Designing a nanobody against a stress responsive A/B barrel protein

This site poses a mixed chemical problem: charged, polar and greasy side chains lie close together across helix, loop and strand, and a binder must repay the cost of stripping water from any polar group it covers. The target is a stress responsive A/B barrel domain-containing protein from Oscillatoriales. All structures and changes in binding described here are computed, and none has been confirmed by measurement.

Target sequence: MPKIPLTSLGGLLIVAAFKLGQMNPTVAIASNPEPPSPSEPPVHHIVLIKLQPDVTPEEIEQTIEDNRRLISAIPGVLEVSLGPKARDDREVHLKDYDLGLYVKLSNNADLDIYGPHPNHQEFLARNRSKIANIRVIDFYGE

Starting nanobody: QVQLQESGGGLVQAGGSLRLSCAASGSTFSIDSMGWYRQAPGKQREFVAISNRYGTLYAGSVKGRFTISRDNAKNTVYLQMNSLEPEDTAVYYCNVEVQGKFYWGQGTQVTVSA

Numbering runs sequentially along each chain, not by an antibody scheme. Residues numbered above 114 belong to the target, and lower ones to the binder unless stated. Each round alters the working design, the best so far, and is compared with it.

1. In CDR3, G100 makes a backbone hydrogen bond with target I134, and K101 rests on N133. Is G to D at position 100, with K to Y at 101, harmful or helpful? Harmful, the prediction says. The nanobody adopts a different pose, with Y101 on target P5 and D100 grazing target L6, L9, L13 and A16. The backbone pairing is gone, but neither substitution can be blamed alone.

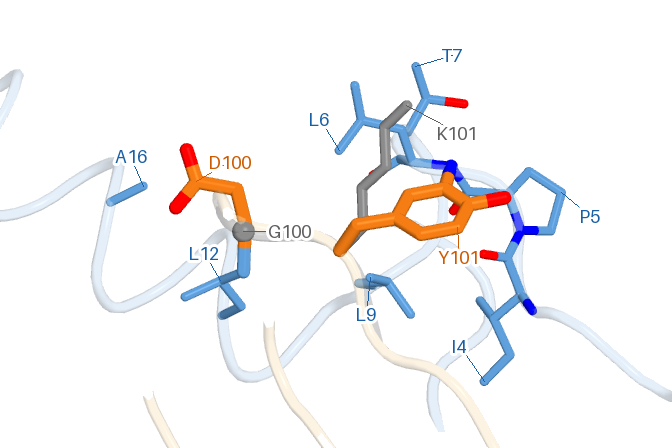
G to D at 100 and K to Y at 101 near target P5, L6 and L9, with the old binder laid onto the new pose; old side chains are gray, new ones orange and target residues blue. Each close-up shows one of several predicted models, with close polar atoms joined by dashes; only those that persist from model to model count as bonds in the text.

2. K101 still lies against N133. True or false: K to L at position 101 would cost the binder some binding? True, and the predicted loss is large. L101 only brushes N133 and R135, and the shifted pose separates F102 from A132 and I50 from R128, although Q44 reaches target E59. A branched hydrocarbon probably suits these polar neighbours poorly.

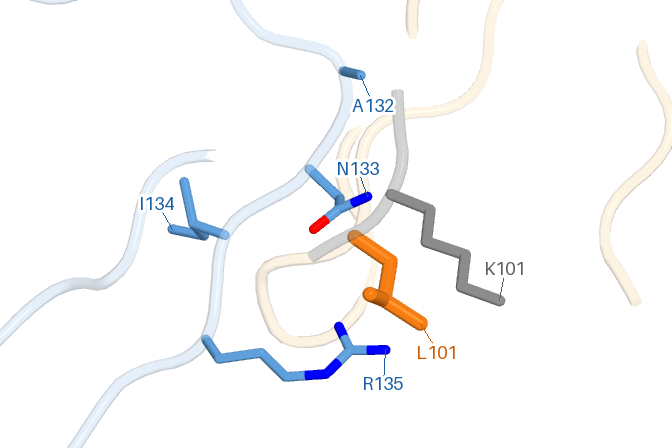
K to L at 101, beside target N133 and R135.

3. Starting from the same K101 contact with N133, is binding lower or higher after K to N at position 101? Higher, as modelled, and this becomes the working design. N101 hydrogen-bonds to N133, while a shift in pose brings I50 onto L124 and the N95 backbone to R128. A short amide plausibly matches the target's amide better than lysine does.

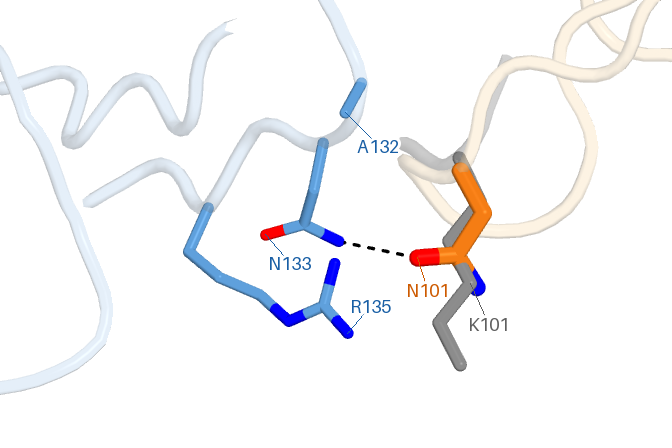
K to N at 101, with target A132, N133 and R135.

4. S33 in CDR1 and N95 in CDR3 both hydrogen-bond to target R128. Gain, loss or no change from S to L at position 33 with N to V at 95? A large predicted loss. The binder moves to another pose, where L33 meets target P57 and V95 scarcely reaches it. Neither new side chain can accept a hydrogen bond from arginine, which may explain the move, though their effects are not separated.

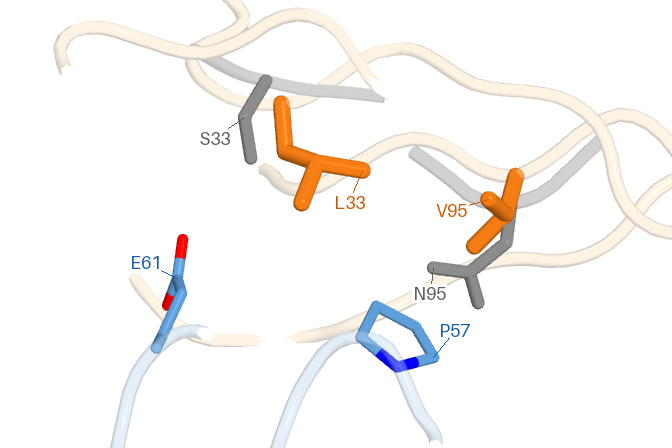
S to L at 33 and N to V at 95 near target P57 and E61, with the old binder laid onto the new pose.

5. Y54 in CDR2 covers the target's G115 and P116. Where does the variant with Y to V at position 54 land relative to the working design? Below it, by prediction. V54 keeps P116 but loses G115, and I50 leaves L124 as the pose shifts. Valine seems too small to span this patch.

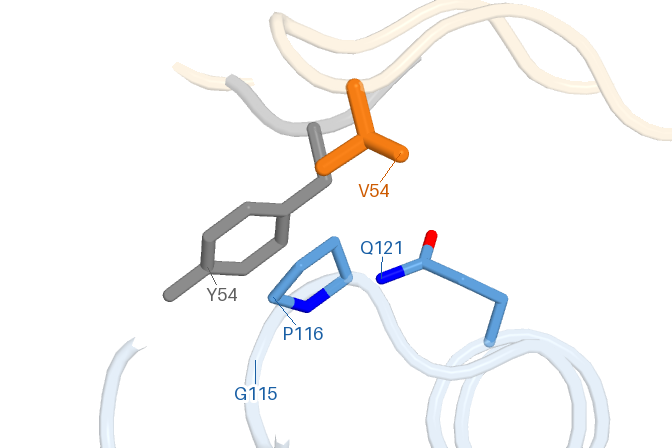
Y to V at 54, with target G115, P116 and Q121.

6. With Y54 again on G115 and P116, is Y to G at position 54 enhancing, neutral or detrimental for affinity? Strongly detrimental, as computed. G54 hardly reaches P116, and the I50 contact with L124 and the F102 contact with I134 both lapse. Glycine fares worse than valine, suggesting that side-chain surface matters here.

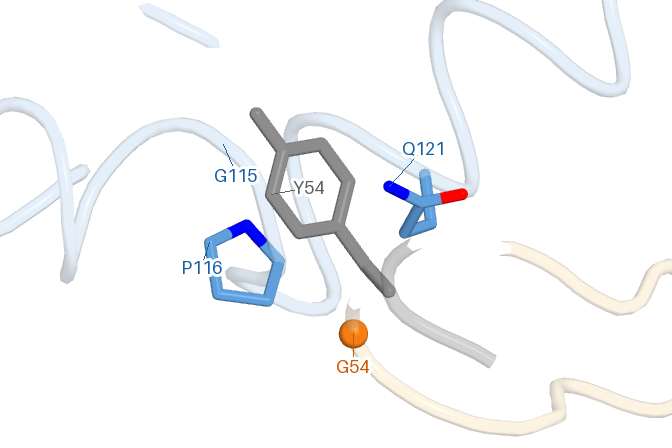
Y to G at 54, with target G115, P116 and Q121.

7. Is Y to W at position 54, replacing that same ring over G115 and P116, harmful or helpful? Helpful, the model indicates, and W54 is carried forward. It retains both contacts and extends to H120 in a shifted pose. The broader ring probably covers more of the patch, consistent with the order of glycine, valine and tyrosine.

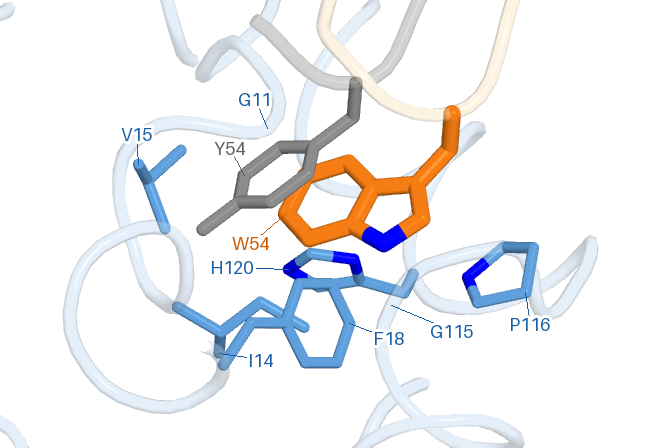
Y to W at 54, with target G115, P116 and H120.

8. N52 in CDR2 began with a hydrogen bond to target Q121. True or false: N to Q at position 52 would weaken binding? True, with a large predicted loss. Q52 lacks that bond and only grazes R128. W54 slips off H120, and a new salt bridge from E97 to R128 does not compensate. The extra methylene likely misplaces the amide.

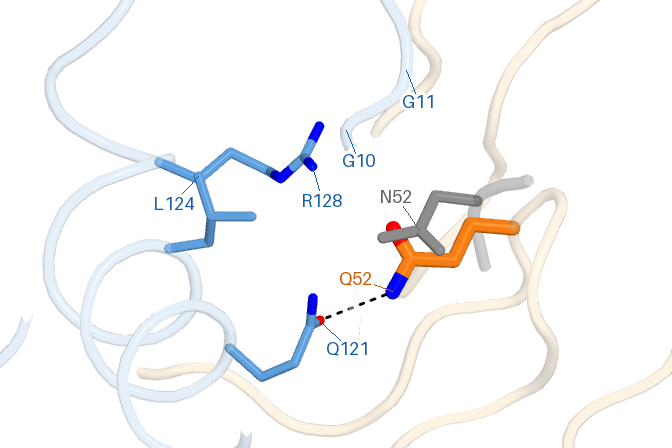
N to Q at 52, with target Q121, L124 and R128.

9. In CDR3, E97 lightly touches R128 and I134, while N101 now rests against N133. Is binding lower or higher after E to N at position 97 with N to L at 101? Far lower, by prediction. No reliable pose emerges, so there are no contacts to interpret. Leucine at 101 also fared badly alone, but the share due to N97 is unknown.

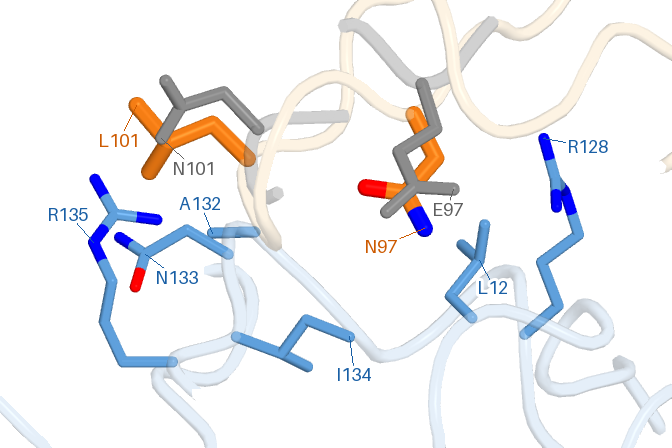
E to N at 97 and N to L at 101 near target R128, N133 and I134, with the variant laid onto the earlier design's pose.

10. S33 hydrogen-bonds to R128 through both backbone and side chain. Gain, loss or no change from S to N at position 33? A computed loss. N33 keeps only the backbone bond, and I50 loses contact with R128. Polarity alone appears insufficient without serine's short reach.

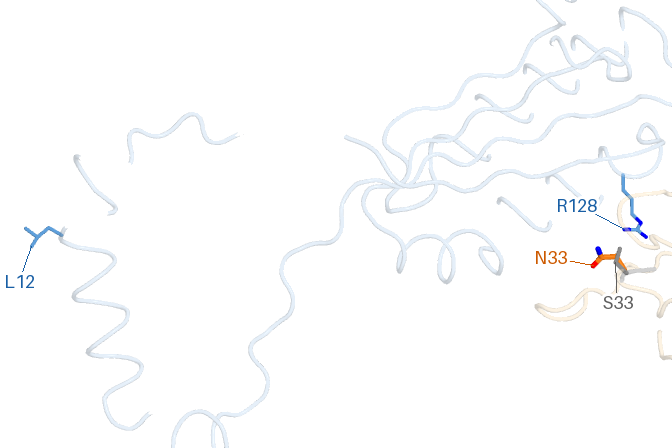
S to N at 33, with target L12 and R128.

11. N101 sits against N133. Where does N to F at position 101 place the variant? Below the working design, in the prediction. F101 lies on N133 and R135, while Y37 trades its S129 contact for a bond to the A125 backbone. The ring adds surface but cannot offer the amide's hydrogen bonding, which may matter more.

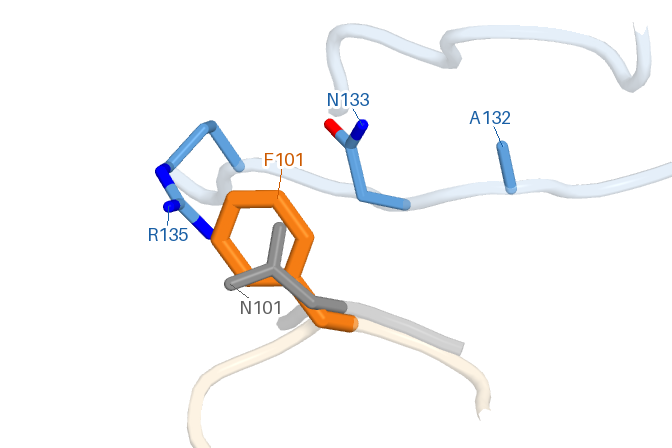
N to F at 101, with target N133 and R135.

12. Given the hydrogen bonding between S33 and R128, is S to A at position 33 enhancing, neutral or detrimental? Detrimental to modelled affinity. A33 makes only glancing contact with R128, and the variant falls behind even though E97 forms a salt bridge to that arginine. Since alanine simply removes the hydroxyl, that group probably earns serine its place.

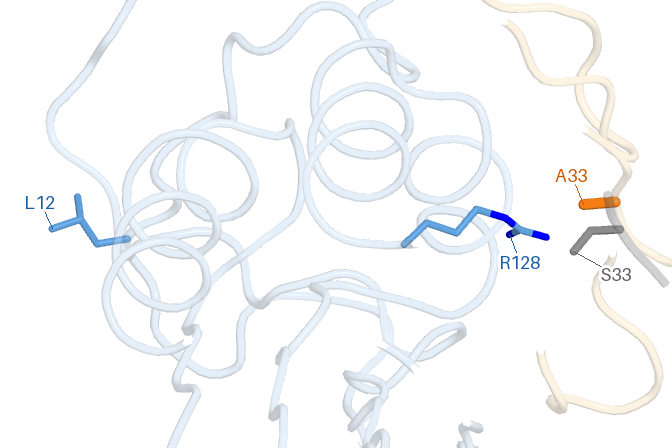
S to A at 33, with target L12 and R128.

13. G100 pairs with the I134 backbone, and N101 contacts N133. Is G to I at position 100, with N to S at 101, harmful or helpful? Very harmful, as predicted. I100 keeps the pairing and leans on N133 and R135, but S101 nearly loses contact. The shifted pose also takes W54 off H120 and I50 off R128. Added bulk, the missing amide or both could be responsible.

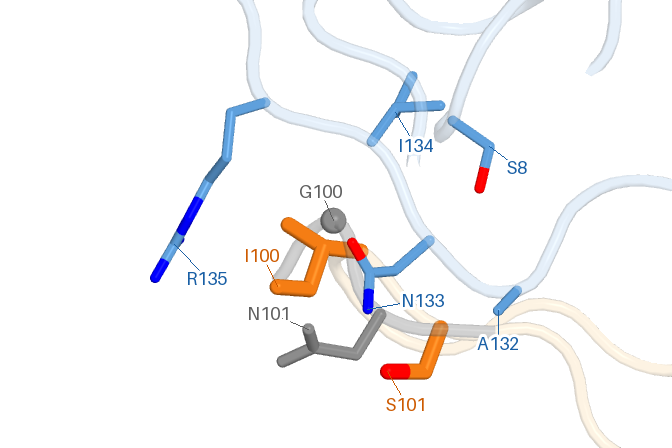
G to I at 100 and N to S at 101, with target N133, I134 and R135.

14. G35 in CDR1 is just within reach of R128. True or false: G to D at position 35 would cost some binding? True, binding is predicted to fall. D35 forms a salt bridge with R128, but the pose shifts, parting I50 from R128, F102 from A132 and Y37 from S129. The charge pair may not repay the cost of burying a carboxylate and disturbing its neighbours.

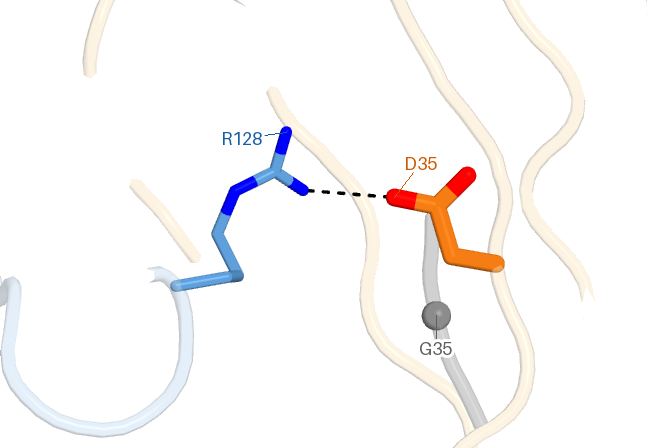
G to D at 35, with target R128.

15. G35 skims R128, and L57 in CDR2 rests on Q121. Is binding lower or higher after G to A at position 35 with L to I at 57? Higher, as computed, and both join the working design. A35 packs against R128, I57 stays on Q121, and Y37 gains a hydrogen bond to the S129 backbone. The methyl may fill a small gap, but neither substitution is tested alone.

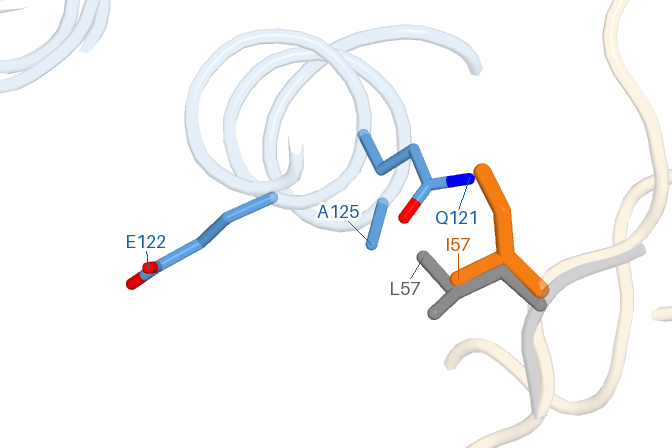
L to I at 57, with target Q121, E122 and A125.

16. The G100 backbone now bonds to N133 and I134, and N101 hydrogen-bonds to N133. Gain, loss or no change from G to R at position 100 with N to G at 101? A predicted loss. R100 preserves the backbone bonds but puts positive charge beside R135, which loses its bond to the Q99 backbone. G101 gives up the side-chain bond to N133. Either repulsion or the lost amide could contribute.

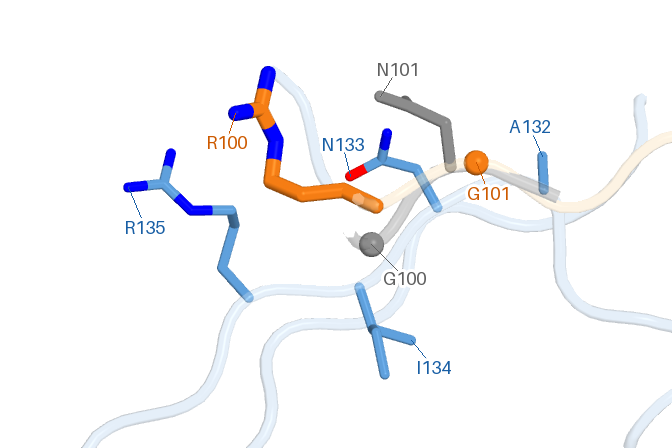
G to R at 100 and N to G at 101, with target N133, I134 and R135.

17. G100 holds those same backbone bonds, while F102 lies against R128, I131, A132 and I134. Where does G to P at position 100, with F to M at 102, land? Below the working design, as modelled. P100 still pairs with I134 but loses the bond to N133, and Q99 loses its bond to R135. M102 keeps the backbone bond with A132 but misses I134. Proline's missing backbone NH and the loss of the aromatic ring are both plausible causes.

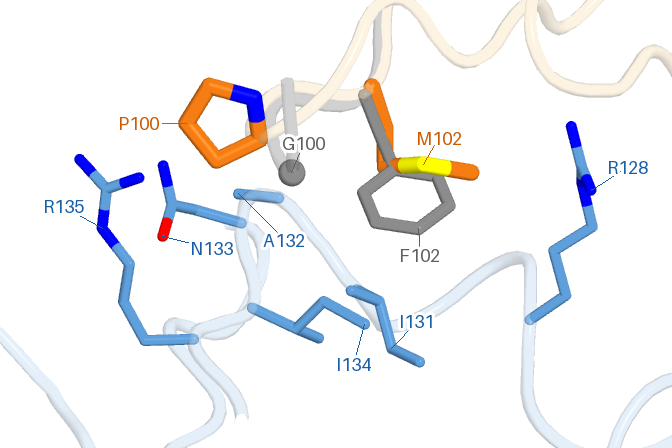
G to P at 100 and F to M at 102, with target R128, I131, A132, N133 and I134.

18. I57 rests on Q121. Is I to V at position 57 enhancing, neutral or detrimental? Essentially neutral for predicted affinity, so I57 stays. V57 still contacts Q121, though Y37 loses its bond to the S129 backbone. Isoleucine's extra carbon seems to add little.

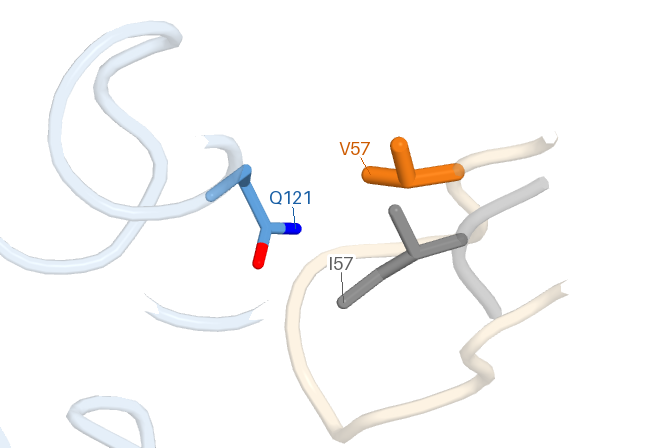
I to V at 57, with target Q121.

The best design overall comes from round 15 and carries A35, W54, I57 and N101. It is predicted to bind far better than the start, with a confidently modelled interface.

Final nanobody: QVQLQESGGGLVQAGGSLRLSCAASGSTFSIDSMAWYRQAPGKQREFVAISNRWGTIYAGSVKGRFTISRDNAKNTVYLQMNSLEPEDTAVYYCNVEVQGNFYWGQGTQVTVSA

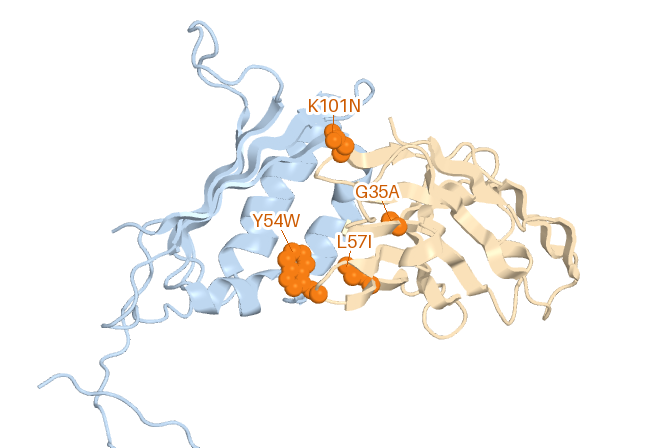
The final complex, with the target pale blue, the binder pale orange and side chains that differ from the start as orange spheres.

The predictions favor a binder that surrounds target R128 with compact, uncharged partners: S33 and N95 for hydrogen bonds, with A35, I50 and F102 for packing. They favor a broad aromatic at 54 over G115, P116 and H120, asparagine over glutamine at 52, and either isoleucine or valine at 57 against Q121. Framework residues Y37, F47 and W104 cover A125 and S129, though they were never varied.

Along the target strand, the models favor backbone pairing from G100 and F102 to I134 and A132, and a short amide at 101 for N133. The preferences at 95, 100 and 102 are less certain, since those positions changed only alongside others. The predictions argue against small side chains at 54, hydrophobic ones at 101, replacing the serine at 33, and adding an acid at 35: none of the variants that gains a salt bridge to R128 improves computed binding.